The target is a bacterial DUF6953 family protein: MTQTNQSVAQWLYNEIMEKGYVYQGSAVYEISKKFGDTFVYTNKNGNLAISEKVLGEFKKLKNNISEGSIEWDRSERAWRYKQ

The starting antibody Fv, with heavy (HC) and light (LC) chains each numbered sequentially: VH: QVQLVQSGAEVKKPGASVKVSCKASGYTFMASRINWMRQAPGQGLEWMGWIDVFERIKTYADKFQGRVTFTLDTSISTAYMELSRLRSDDTAVYYCARLVEGTRKSSSGGDIWGQGTLVTVSS VL: DVVMTQSPLSLPVTLGQPASISCRSSQSLLDSFGKNYLHWYLQKPGQSPQLLIYLVSNRASGVPDRFSGSGSGTDFTLKISRVEAEDVGVYYCMQLRQHPYTFGQGTKLEIK

Predicted starting complex, target first:
Amino acid sequence: MTQTNQSVAQWLYNEIMEKGYVYQGSAVYEISKKFGDTFVYTNKNGNLAISEKVLGEFKKLKNNISEGSIEWDRSERAWRYKQ
Amino acid sequence: QVQLVQSGAEVKKPGASVKVSCKASGYTFMASRINWMRQAPGQGLEWMGWIDVFERIKTYADKFQGRVTFTLDTSISTAYMELSRLRSDDTAVYYCARLVEGTRKSSSGGDIWGQGTLVTVSS
Amino acid sequence: DVVMTQSPLSLPVTLGQPASISCRSSQSLLDSFGKNYLHWYLQKPGQSPQLLIYLVSNRASGVPDRFSGSGSGTDFTLKISRVEAEDVGVYYCMQLRQHPYTFGQGTKLEIK
């Protein structure tokens, strides 16, 4: 089955909901290994990052949470779920 | 098994540098962070900072900013901590650790700590 | 920096009796998600620290149920319901709410 930006974003969303928070570096690495390099890119600083299309789908999931919120923790560089 | 194995004890003179290695095995090194702590003889624990392995982003405690450097060799799953301009009060056991991740009860089993590396700074 | 203050610093206990260690933080460890970023460690003589309790009250894998943690905000407690000989060592609380991560001074538990 071909993976889509939405299915990869759903995986990220599910990881955050299960663990309570996810490091950005862990997420980028796992997406690259599990779903392939089409869902990541090398940004201008030379770092691997989640593709803008995947992040766009993730933002839709985040904005539609019925209970709680997902927030970015700048100092820990992680997404965190607030109940 | 899941472990972090550190390099052996070192004796240094004031003004020198030391580089401690921390080799990971049995878990996904690339998807983790390595924290560094130290403990002076008979004293408590002090956090020095962390490095995110995949992103290579580093955070240093302010006390060590300018003297400590975290580096990696991902081809051998190894993290390094280098401390420069050593002083006698840098004598300590240095630890690397992968700390428990996640905030939910089902997410984590625990930490992984290296065995420690004694660094002795004396003239 | 968040200062972590433990009491007592020395804790002689009769084998089989309960023990209690207090940890107080200079700032709240409660995040906007309702989690308190406080862990407890045991460092047995000659060993690396080992995680006992994470996020106040969750026992790490393999930790006996005689260990329990409680508290919120700035006041936290580790309890041992019946002290055993293997519990000897130094106990540390650690906050991970903000950088730098900081530890308490340690509580040395000894069998008297």
């Amino acid at each position: 089955m071909t993976q889509t930006n939405q299915s990869v974003a759903q995986w990220l969303y599910n990881e955050i909901m299960e663990k309570g928070y996810v490091y950005q570096g862990s997420a980028v690495y796992e997406i690259s290994k599990k779903f392939g390099d089409t869902f990541v890119y090398t940004n201008k600083n030379g770092n691997l990052a989640i593709s803008e299309k995947v992040l766009g789908e993730f933002k839709k999931l985040k904005n539609n949470i019925s209970e709680g919120s997902i927030e970015w923790d700048r100092s820990e560089r992680a997404w965190r779920y607030k109940q | 098994q899941v472990q972090l194995v550190q390099s052996g004890a070192e004796v240094k003179k004031p003004g020198a540098s030391v580089k401690v290695s921390c080799k990971a095995s049995g878990y996904t090194f690339m998807a983790s962070r390595i924290n560094w702590m130290r403990q002076a003889p008979g004293q408590g624990l002090e956090w020095m900072g962390w490095i995110d392995v995949f992103e290579r982003i580093k955070t240093y405690a302010d006390k060590f900013q300018g003297r400590v450097t975290f580096t990696l060799d991902t081809s051998i799953s190894t993290a390094y901590m280098e401390l420069s301009r050593l002083r006698s009060d840098d004598t300590a056991v240095y630890y690397c650790a992968r700390l428990v991740e996640g905030t939910r009860k089902s997410s984590s089993g625990g930490d992984i700590w290296g065995q420690g590396t004694l660094v002795t700074v004396s003239s | 920096d968040v200062v972590m203050t433990q009491s007592p610093l020395s804790l002689p206990v009769t084998l089989g009796q309960p023990a209690s260690i207090s940890c107080r933080s200079s700032q709240s460890l409660l995040d906007s998600f309702g989690k308190n970023y406080l862990h407890w460690y045991l460092q047995k003589p000659g060993q690396s620290p080992q995680l006992l309790i994470y996020l106040v009250s969750n026992r790490a894998s393999g930790v006996p149920d005689r260990f329990s943690g409680s508290g919120s905000g700035t006041d936290f407690t580790l309890k041992i319901s019946r002290v055993e000989a293997e519990d000897v060592g130094v106990y540390y609380c650690m906050q991970l709410r903000q950088h730098p991560y900081t530890f308490g001074q340690g509580t040395k538990l000894e069998i008297k």

All structures and binding changes here are computed predictions, not measurements.

## Variant 1

Problem: Explain what LC Y101F, in CDR-L3, does to binding.

Solution: It impairs predicted binding. LC Tyr101 rests against target Glu76 and hydrogen-bonds to it. Phenylalanine keeps the ring but lacks the hydroxyl, so losing that bond is a plausible cause, though the variant cannot be placed reliably. The starting sequence remains the working design.

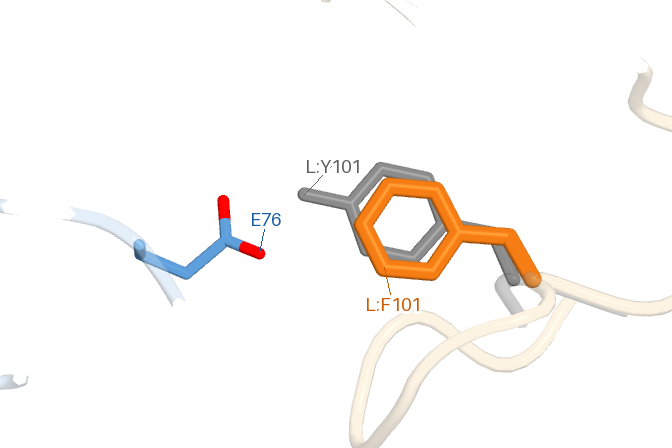
LC Y101F beside target Glu76, with the old side chain gray, the new one orange and the target blue. Dashes in these pictures mark polar contacts in a single prediction; a bond that most other predictions lack is treated as absent in the text.

## Variant 2

Problem: I need a binder at least as good as the working design. Does HC W50R, in CDR-H2, clear that bar?

Solution: No, it is predicted to fall short. HC Trp50 only grazes target Ser75 and Glu76, and the arginine variant's placement is uncertain, so contacts explain little. Tryptophan may help support the antibody's own loops.

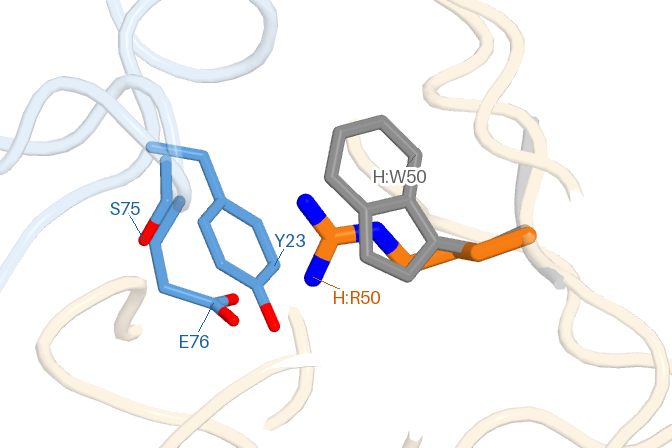
HC W50R laid onto the earlier pose, near target Tyr23, Ser75 and Glu76.

## Variant 3

Problem: Suppose someone swaps in HC T103E and LC F33Q. Is that an upgrade?

Solution: No, a predicted downgrade. In CDR-H3, HC Thr103 touches target Tyr21 and shares a backbone hydrogen bond with target Lys19. In CDR-L1, LC Phe33 lies against target Glu71, Arg80 and Lys82. The flexible polar replacements may fit less snugly, but no dependable pose emerges, and neither swap can be blamed alone.

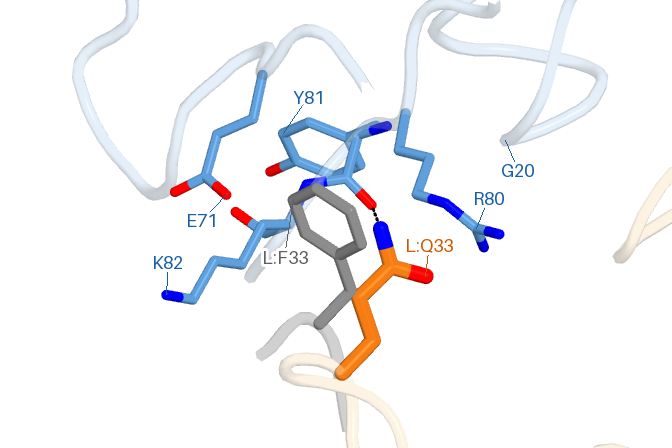
LC F33Q with target Gly20, Glu71, Arg80, Tyr81 and Lys82.

## Variant 4

Problem: Explain what LC D31Y and LC Y101L together do to binding.

Solution: They weaken modelled binding. LC Asp31, in CDR-L1, forms a salt bridge with target Arg80 that neutral tyrosine cannot make. Leucine likewise cannot reproduce the hydrogen bond from LC Tyr101 to target Glu76. Either loss could matter, but the new contacts are too uncertain to read.

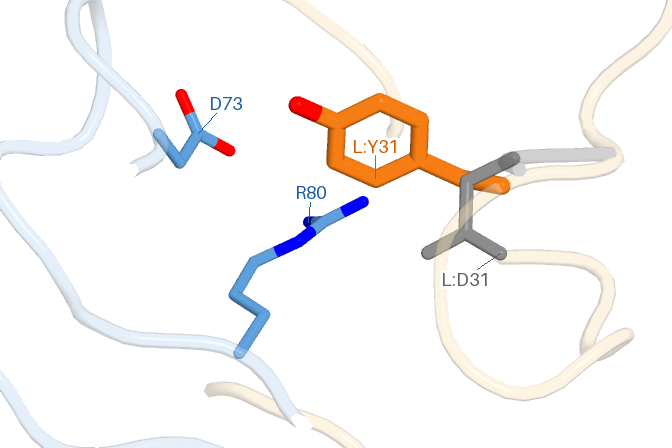
LC D31Y laid onto the earlier pose, near target Asp73 and Arg80.

## Variant 5

Problem: Does HC E101M, in CDR-H3, at least match the working design?

Solution: Yes, it is predicted to surpass it. HC Glu101 lies against target Tyr23, while methionine reaches both Tyr21 and Tyr23 on that target strand. A flexible nonpolar side chain probably suits these rings better than a carboxylate does. Nearby, LC Tyr37 gains contact with target Tyr21, and LC Ser32 loses its backbone hydrogen bond to target Lys82. HC E101M joins the working design.

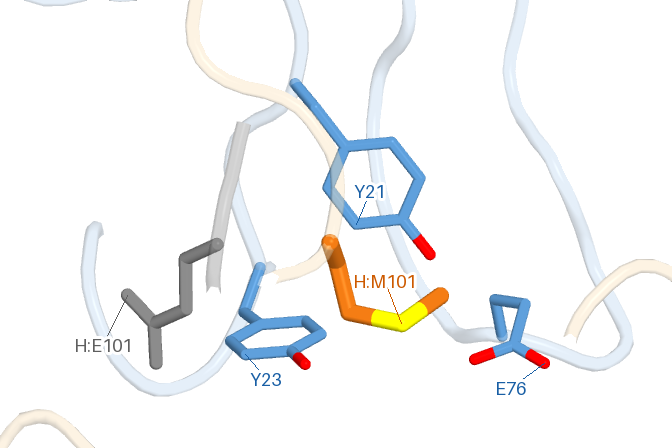
HC E101M with target Tyr21, Tyr23 and Glu76, the old binder laid onto the new pose.

## Variant 6

Problem: Suppose CDR-L3 takes LC R97S and LC Y101S. Is that an upgrade?

Solution: No, the prediction is more of a wash, and neither swap is kept. LC Arg97 sits near the like charge of target Arg80, and LC Tyr101 bonds to target Glu76. Neither serine makes a lasting contact, and LC His99 also lets go of that glutamate. Relief of repulsion may offset these losses, as may new contacts from HC Phe54 to target Gly25 and LC Phe33 to target Asp73.

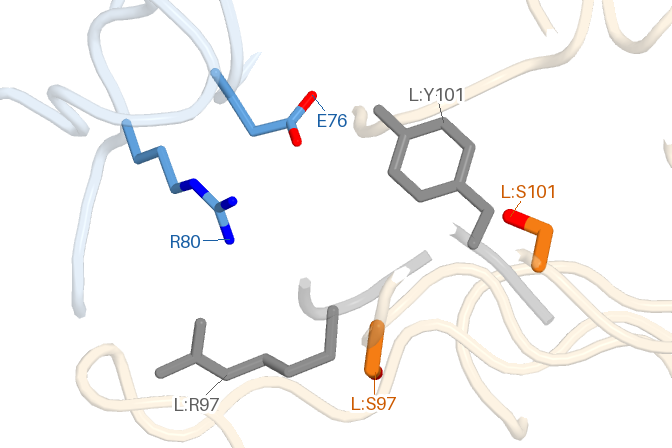
LC Y101S and LC R97S with target Glu76 and Arg80.

## Variant 7

Problem: Explain what HC R33E, in CDR-H1, does to binding.

Solution: It severely impairs predicted binding. HC Arg33 leans on target Tyr23, forms a salt bridge with target Glu76, and hydrogen-bonds to the target backbone at Glu76 and Arg77. The variant has no trustworthy pose, but glutamate cannot donate those bonds and would probably repel target Glu76.

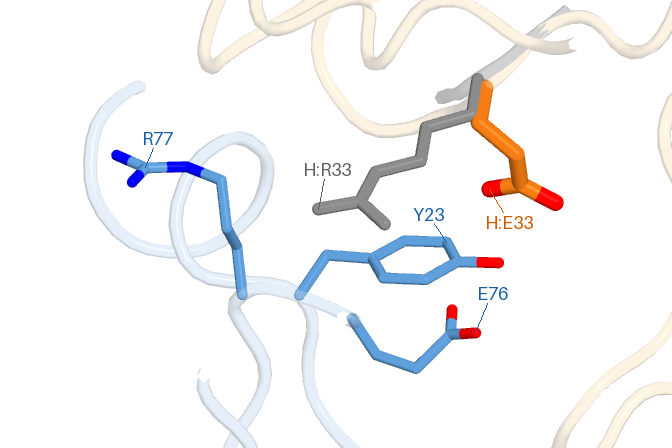
HC R33E laid onto the earlier pose, near target Tyr23, Glu76 and Arg77.

## Variant 8

Problem: I need to hold the working design's level. Does HC F54W, in CDR-H2, manage that?

Solution: Yes, it matches it in predicted binding. HC Phe54 nestles against target Val28, Tyr29 and Leu48. Tryptophan keeps these contacts and adds target Gly25 with no clear benefit, suggesting that this hydrophobic patch accepts either ring. Phenylalanine stays.

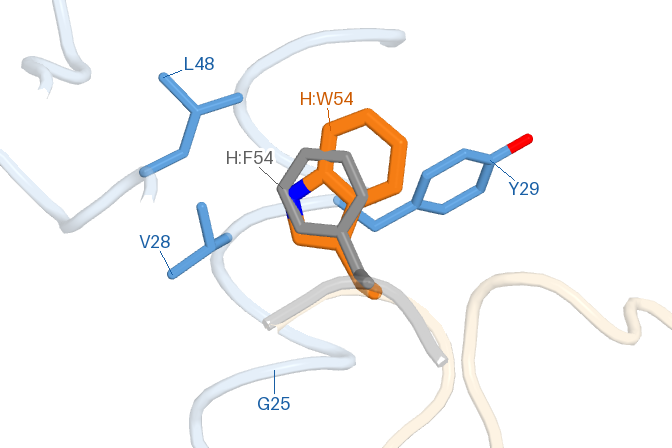
HC F54W with target Gly25, Val28, Tyr29 and Leu48.

## Variant 9

Problem: Would swapping in LC F33N and LC Y101F be an upgrade?

Solution: No, a computed downgrade. LC Phe33 touches target Glu71 and Lys82, with a backbone hydrogen bond to the latter, while LC Tyr101 bonds to target Glu76. Where the replacements settle is unclear. LC Y101F is already unfavorable alone in variant 1, so this says little about asparagine.

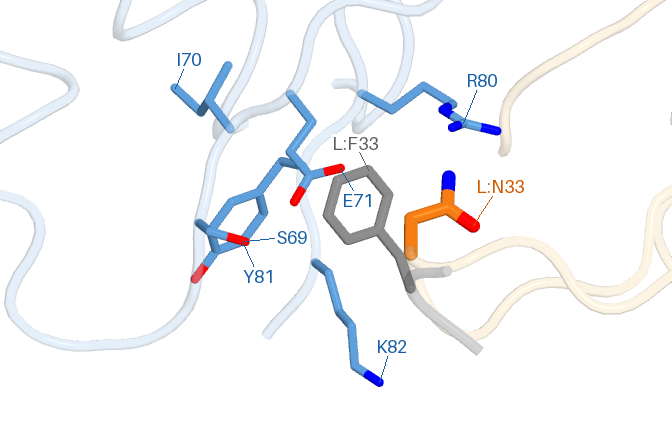
LC F33N laid onto the earlier pose, near target Ser69, Ile70, Glu71, Arg80, Tyr81 and Lys82.

## Variant 10

Problem: Explain what HC E55W, in CDR-H2, does to binding.

Solution: It lowers predicted binding. HC Glu55 hydrogen-bonds to target Gln24 and pairs with the positive charge of target Arg77. Tryptophan gives up both interactions, though it covers target Gln24, Gly25 and Val28 and bonds to the backbone of target Leu48. HC Arg33 also loses its bond to the target Arg77 backbone, and HC Thr28 leaves target Tyr29. Added bulk apparently cannot repay these losses.

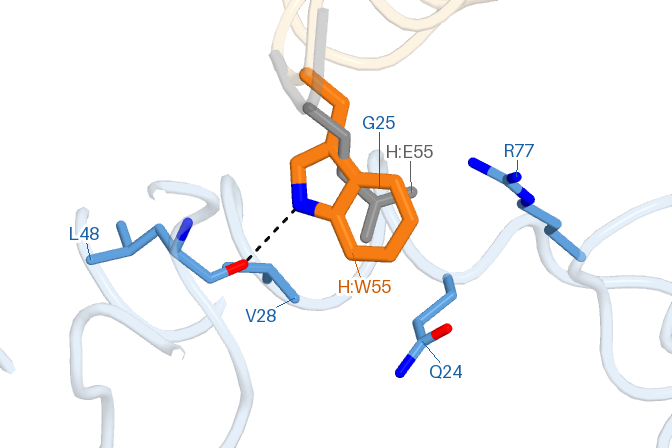
HC E55W with target Gln24, Gly25, Val28, Leu48 and Arg77.

## Variant 11

Problem: Is a variant with HC T28K and LC H99Y at least as good as the working design?

Solution: Yes, and it is predicted to be better. In CDR-H1, HC Thr28 touches target Tyr29, whereas lysine forms a salt bridge with Glu30 on the target helix, despite the nearby positive charge of target Lys34. In CDR-L3, tyrosine preserves the contact and hydrogen bond of LC His99 with target Glu76, while also resting on target Ser75 and bonding to its backbone. Either swap could supply the gain, and both are carried forward.

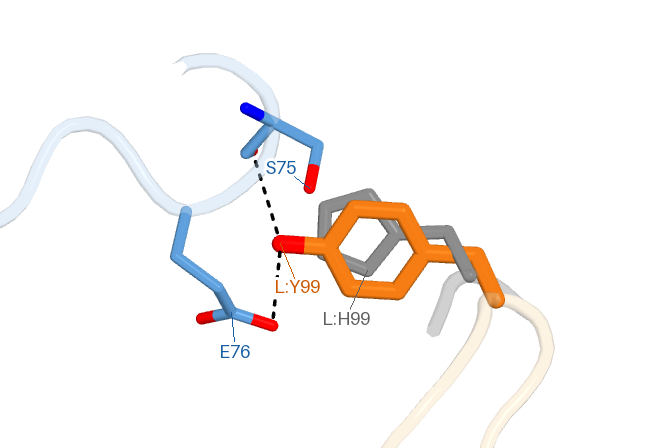
LC H99Y with target Ser75 and Glu76.

## Variant 12

Problem: Suppose CDR-H3 receives HC G102K and HC T103F. Is that an upgrade?

Solution: No, a modelled downgrade. Like HC Gly102, lysine only skims target Lys19 and Tyr21. HC Thr103 now just brushes target Lys19, while phenylalanine settles against target Tyr21. Elsewhere, LC Asp31 loses close contact with target Arg80. The contacts give no clear cause, though lost glycine flexibility or added positive charge near target Lys19 may contribute.

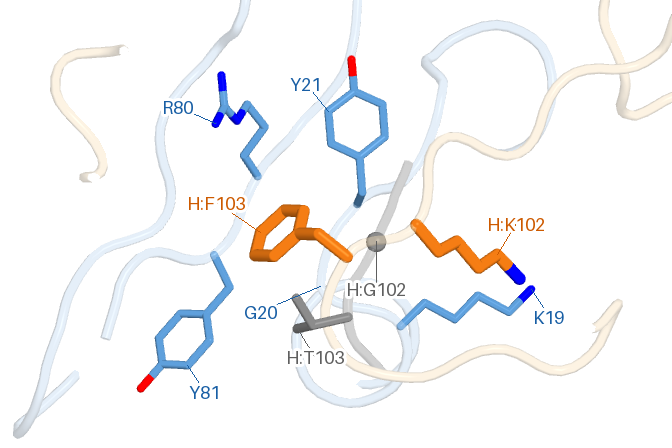
HC G102K and HC T103F with target Lys19, Gly20, Tyr21, Arg80 and Tyr81.

## Variant 13

Problem: Explain what HC E55A does to binding.

Solution: It is expected to impair binding. HC Glu55 bonds to target Gln24 and the target Gly25 backbone, and forms a salt bridge with target Arg77. Alanine scarcely reaches target Gly25 and Asn47. Since both a small and a large neutral replacement do worse, the carboxylate seems to be what counts.

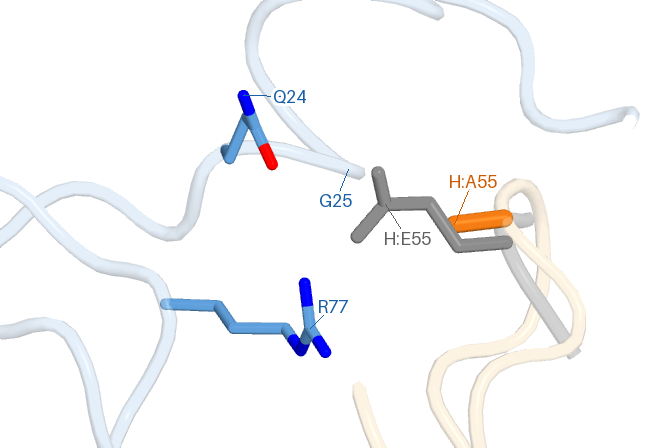
HC E55A with target Gln24, Gly25 and Arg77.

## Variant 14

Problem: I need something no weaker than the working design. Does HC M101G with LC Y37L qualify?

Solution: No, its predicted binding falls far short. HC Met101 and, from CDR-L1, LC Tyr37 both press against target Tyr21, and LC Tyr37 also contacts and hydrogen-bonds to target Arg80. Glycine merely grazes target Tyr23, and leucine hardly reaches target Arg80. HC Arg104 also slips off target Glu18 and Lys19. Uncovering this strand surface probably explains the drop, though each swap's share is unknown.

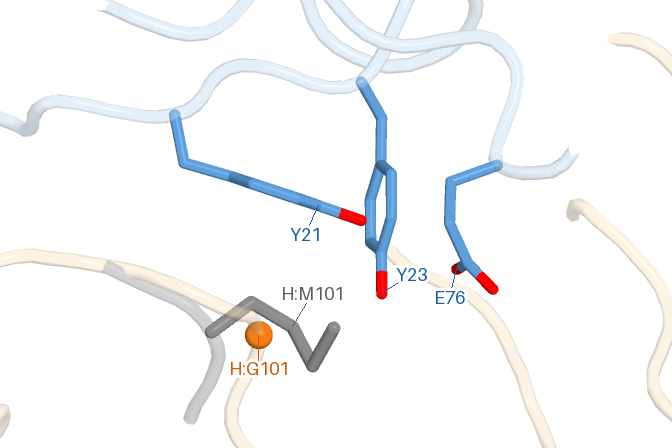
HC M101G with target Tyr21, Tyr23 and Glu76.

## Variant 15

Problem: Suppose someone puts LC S32D and LC F33N into CDR-L1. Is that an upgrade?

Solution: No, a predicted downgrade. LC Ser32 lightly touches target Lys82. Aspartate gains a backbone hydrogen bond there but brings negative charge near target Glu71. Replacing LC Phe33 trades contact with target Glu71 for target Tyr81 and loses that position's backbone bond to target Lys82. Repulsion, loss of the ring or both may be responsible.

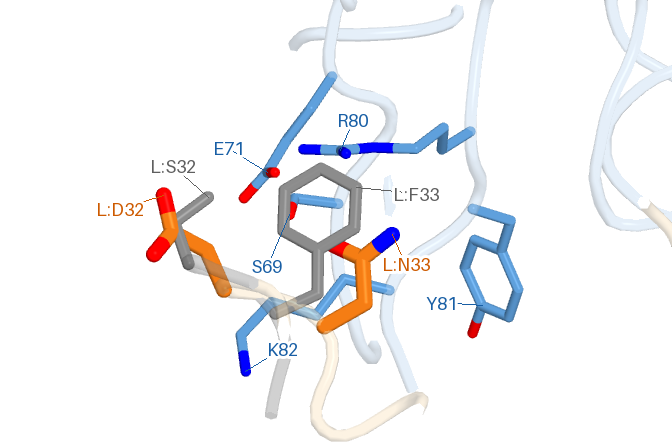
LC F33N and LC S32D with target Ser69, Glu71, Arg80, Tyr81 and Lys82.

## Variant 16

Problem: Explain what HC A31L and HC I57V together do to binding.

Solution: They sharply reduce computed binding. In CDR-H1, HC Ala31 touches target Ser26. Leucine adds a backbone bond there and spreads onto target Tyr29 and Glu30, while HC Lys28 loses its salt bridge to that glutamate. In CDR-H2, valine retains the contact of HC Ile57 with target Arg77, but HC Glu55 loses its bond to the target Gly25 backbone. Crowding along the helix is plausible, although neither swap is tested alone.

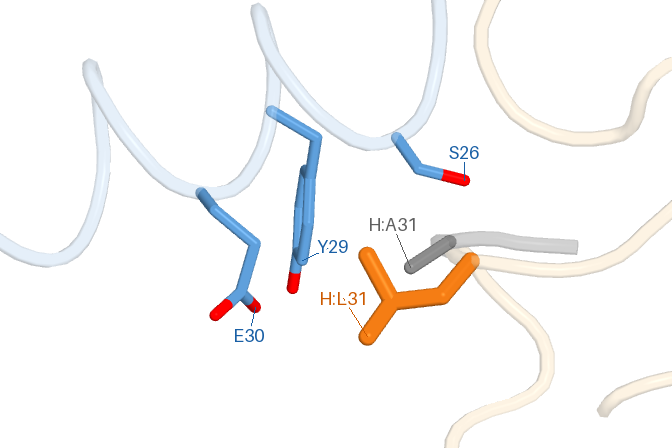
HC A31L with target Ser26, Tyr29 and Glu30.

## Variant 17

Problem: Does LC G34S with LC Y37D, both in CDR-L1, clear the working design's bar?

Solution: Yes, it is predicted to exceed it. Serine, like LC Gly34, only brushes target Lys82. LC Tyr37 lies against target Tyr21 and Arg80 and hydrogen-bonds to the arginine, whereas aspartate forms a salt bridge with it. This charge pairing may outweigh the lost contacts, including that of LC Asp31 with target Arg80, but serine could also contribute through loop shape. Both swaps are kept.

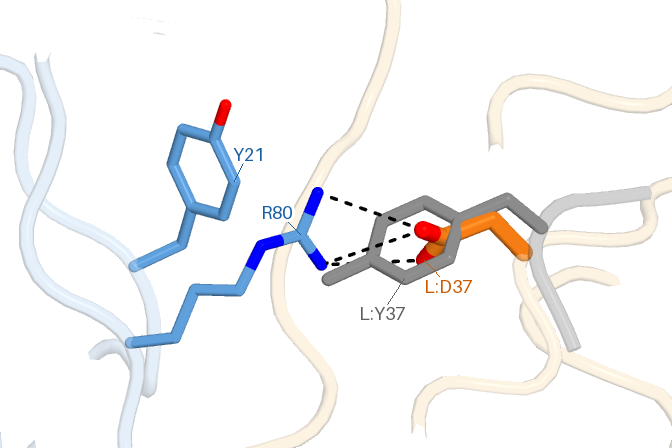
LC Y37D with target Tyr21 and Arg80.

## What the predictions favor

The best design overall is variant 17, carrying HC T28K and E101M with LC G34S, Y37D and H99Y: VH: QVQLVQSGAEVKKPGASVKVSCKASGYKFMASRINWMRQAPGQGLEWMGWIDVFERIKTYADKFQGRVTFTLDTSISTAYMELSRLRSDDTAVYYCARLVMGTRKSSSGGDIWGQGTLVTVSS VL: DVVMTQSPLSLPVTLGQPASISCRSSQSLLDSFSKNDLHWYLQKPGQSPQLLIYLVSNRASGVPDRFSGSGSGTDFTLKISRVEAEDVGVYYCMQLRQYPYTFGQGTKLEIK

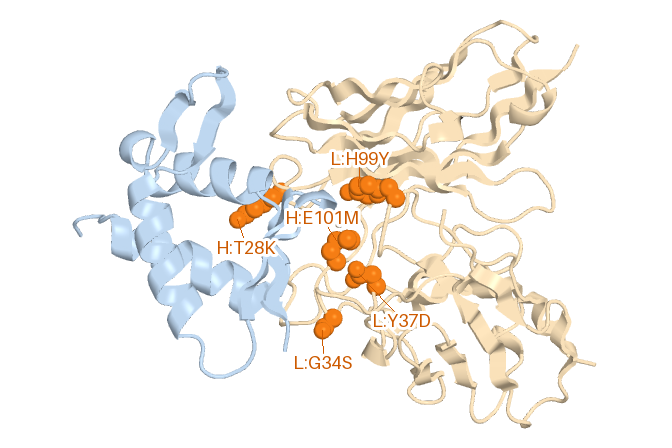
The whole final complex, target pale blue and binder pale orange, with side chains that differ from the start as orange spheres.

Its predicted binding is far better than the starting design's, and its interface is modelled with moderate confidence.

The predictions favor complementary charges. The clearest cases are arginine at HC 33 facing target Glu76 and glutamate at HC 55 facing target Gln24 and Arg77. Lysine at HC 28 for target Glu30 and aspartate at LC 37 for target Arg80 fit the pattern, though each arrives with another swap.

They also favor nonpolar cover from methionine at HC 101 over target Tyr21 and Tyr23, and from phenylalanine or tryptophan at HC 54 over target Val28, Tyr29 and Leu48. Tyrosines at LC 99 and LC 101 supply hydrogen bonds to target Glu76, although LC Y101S is tolerated alongside LC R97S.

The modelled outcomes argue against reversing the charge at HC 33, neutralizing HC 55, putting arginine at HC 50, or removing only the hydroxyl at LC 101. With less certainty, because the swaps come in pairs, they favor keeping HC 31 small, HC 102 as glycine, LC 32 uncharged and LC 33 aromatic.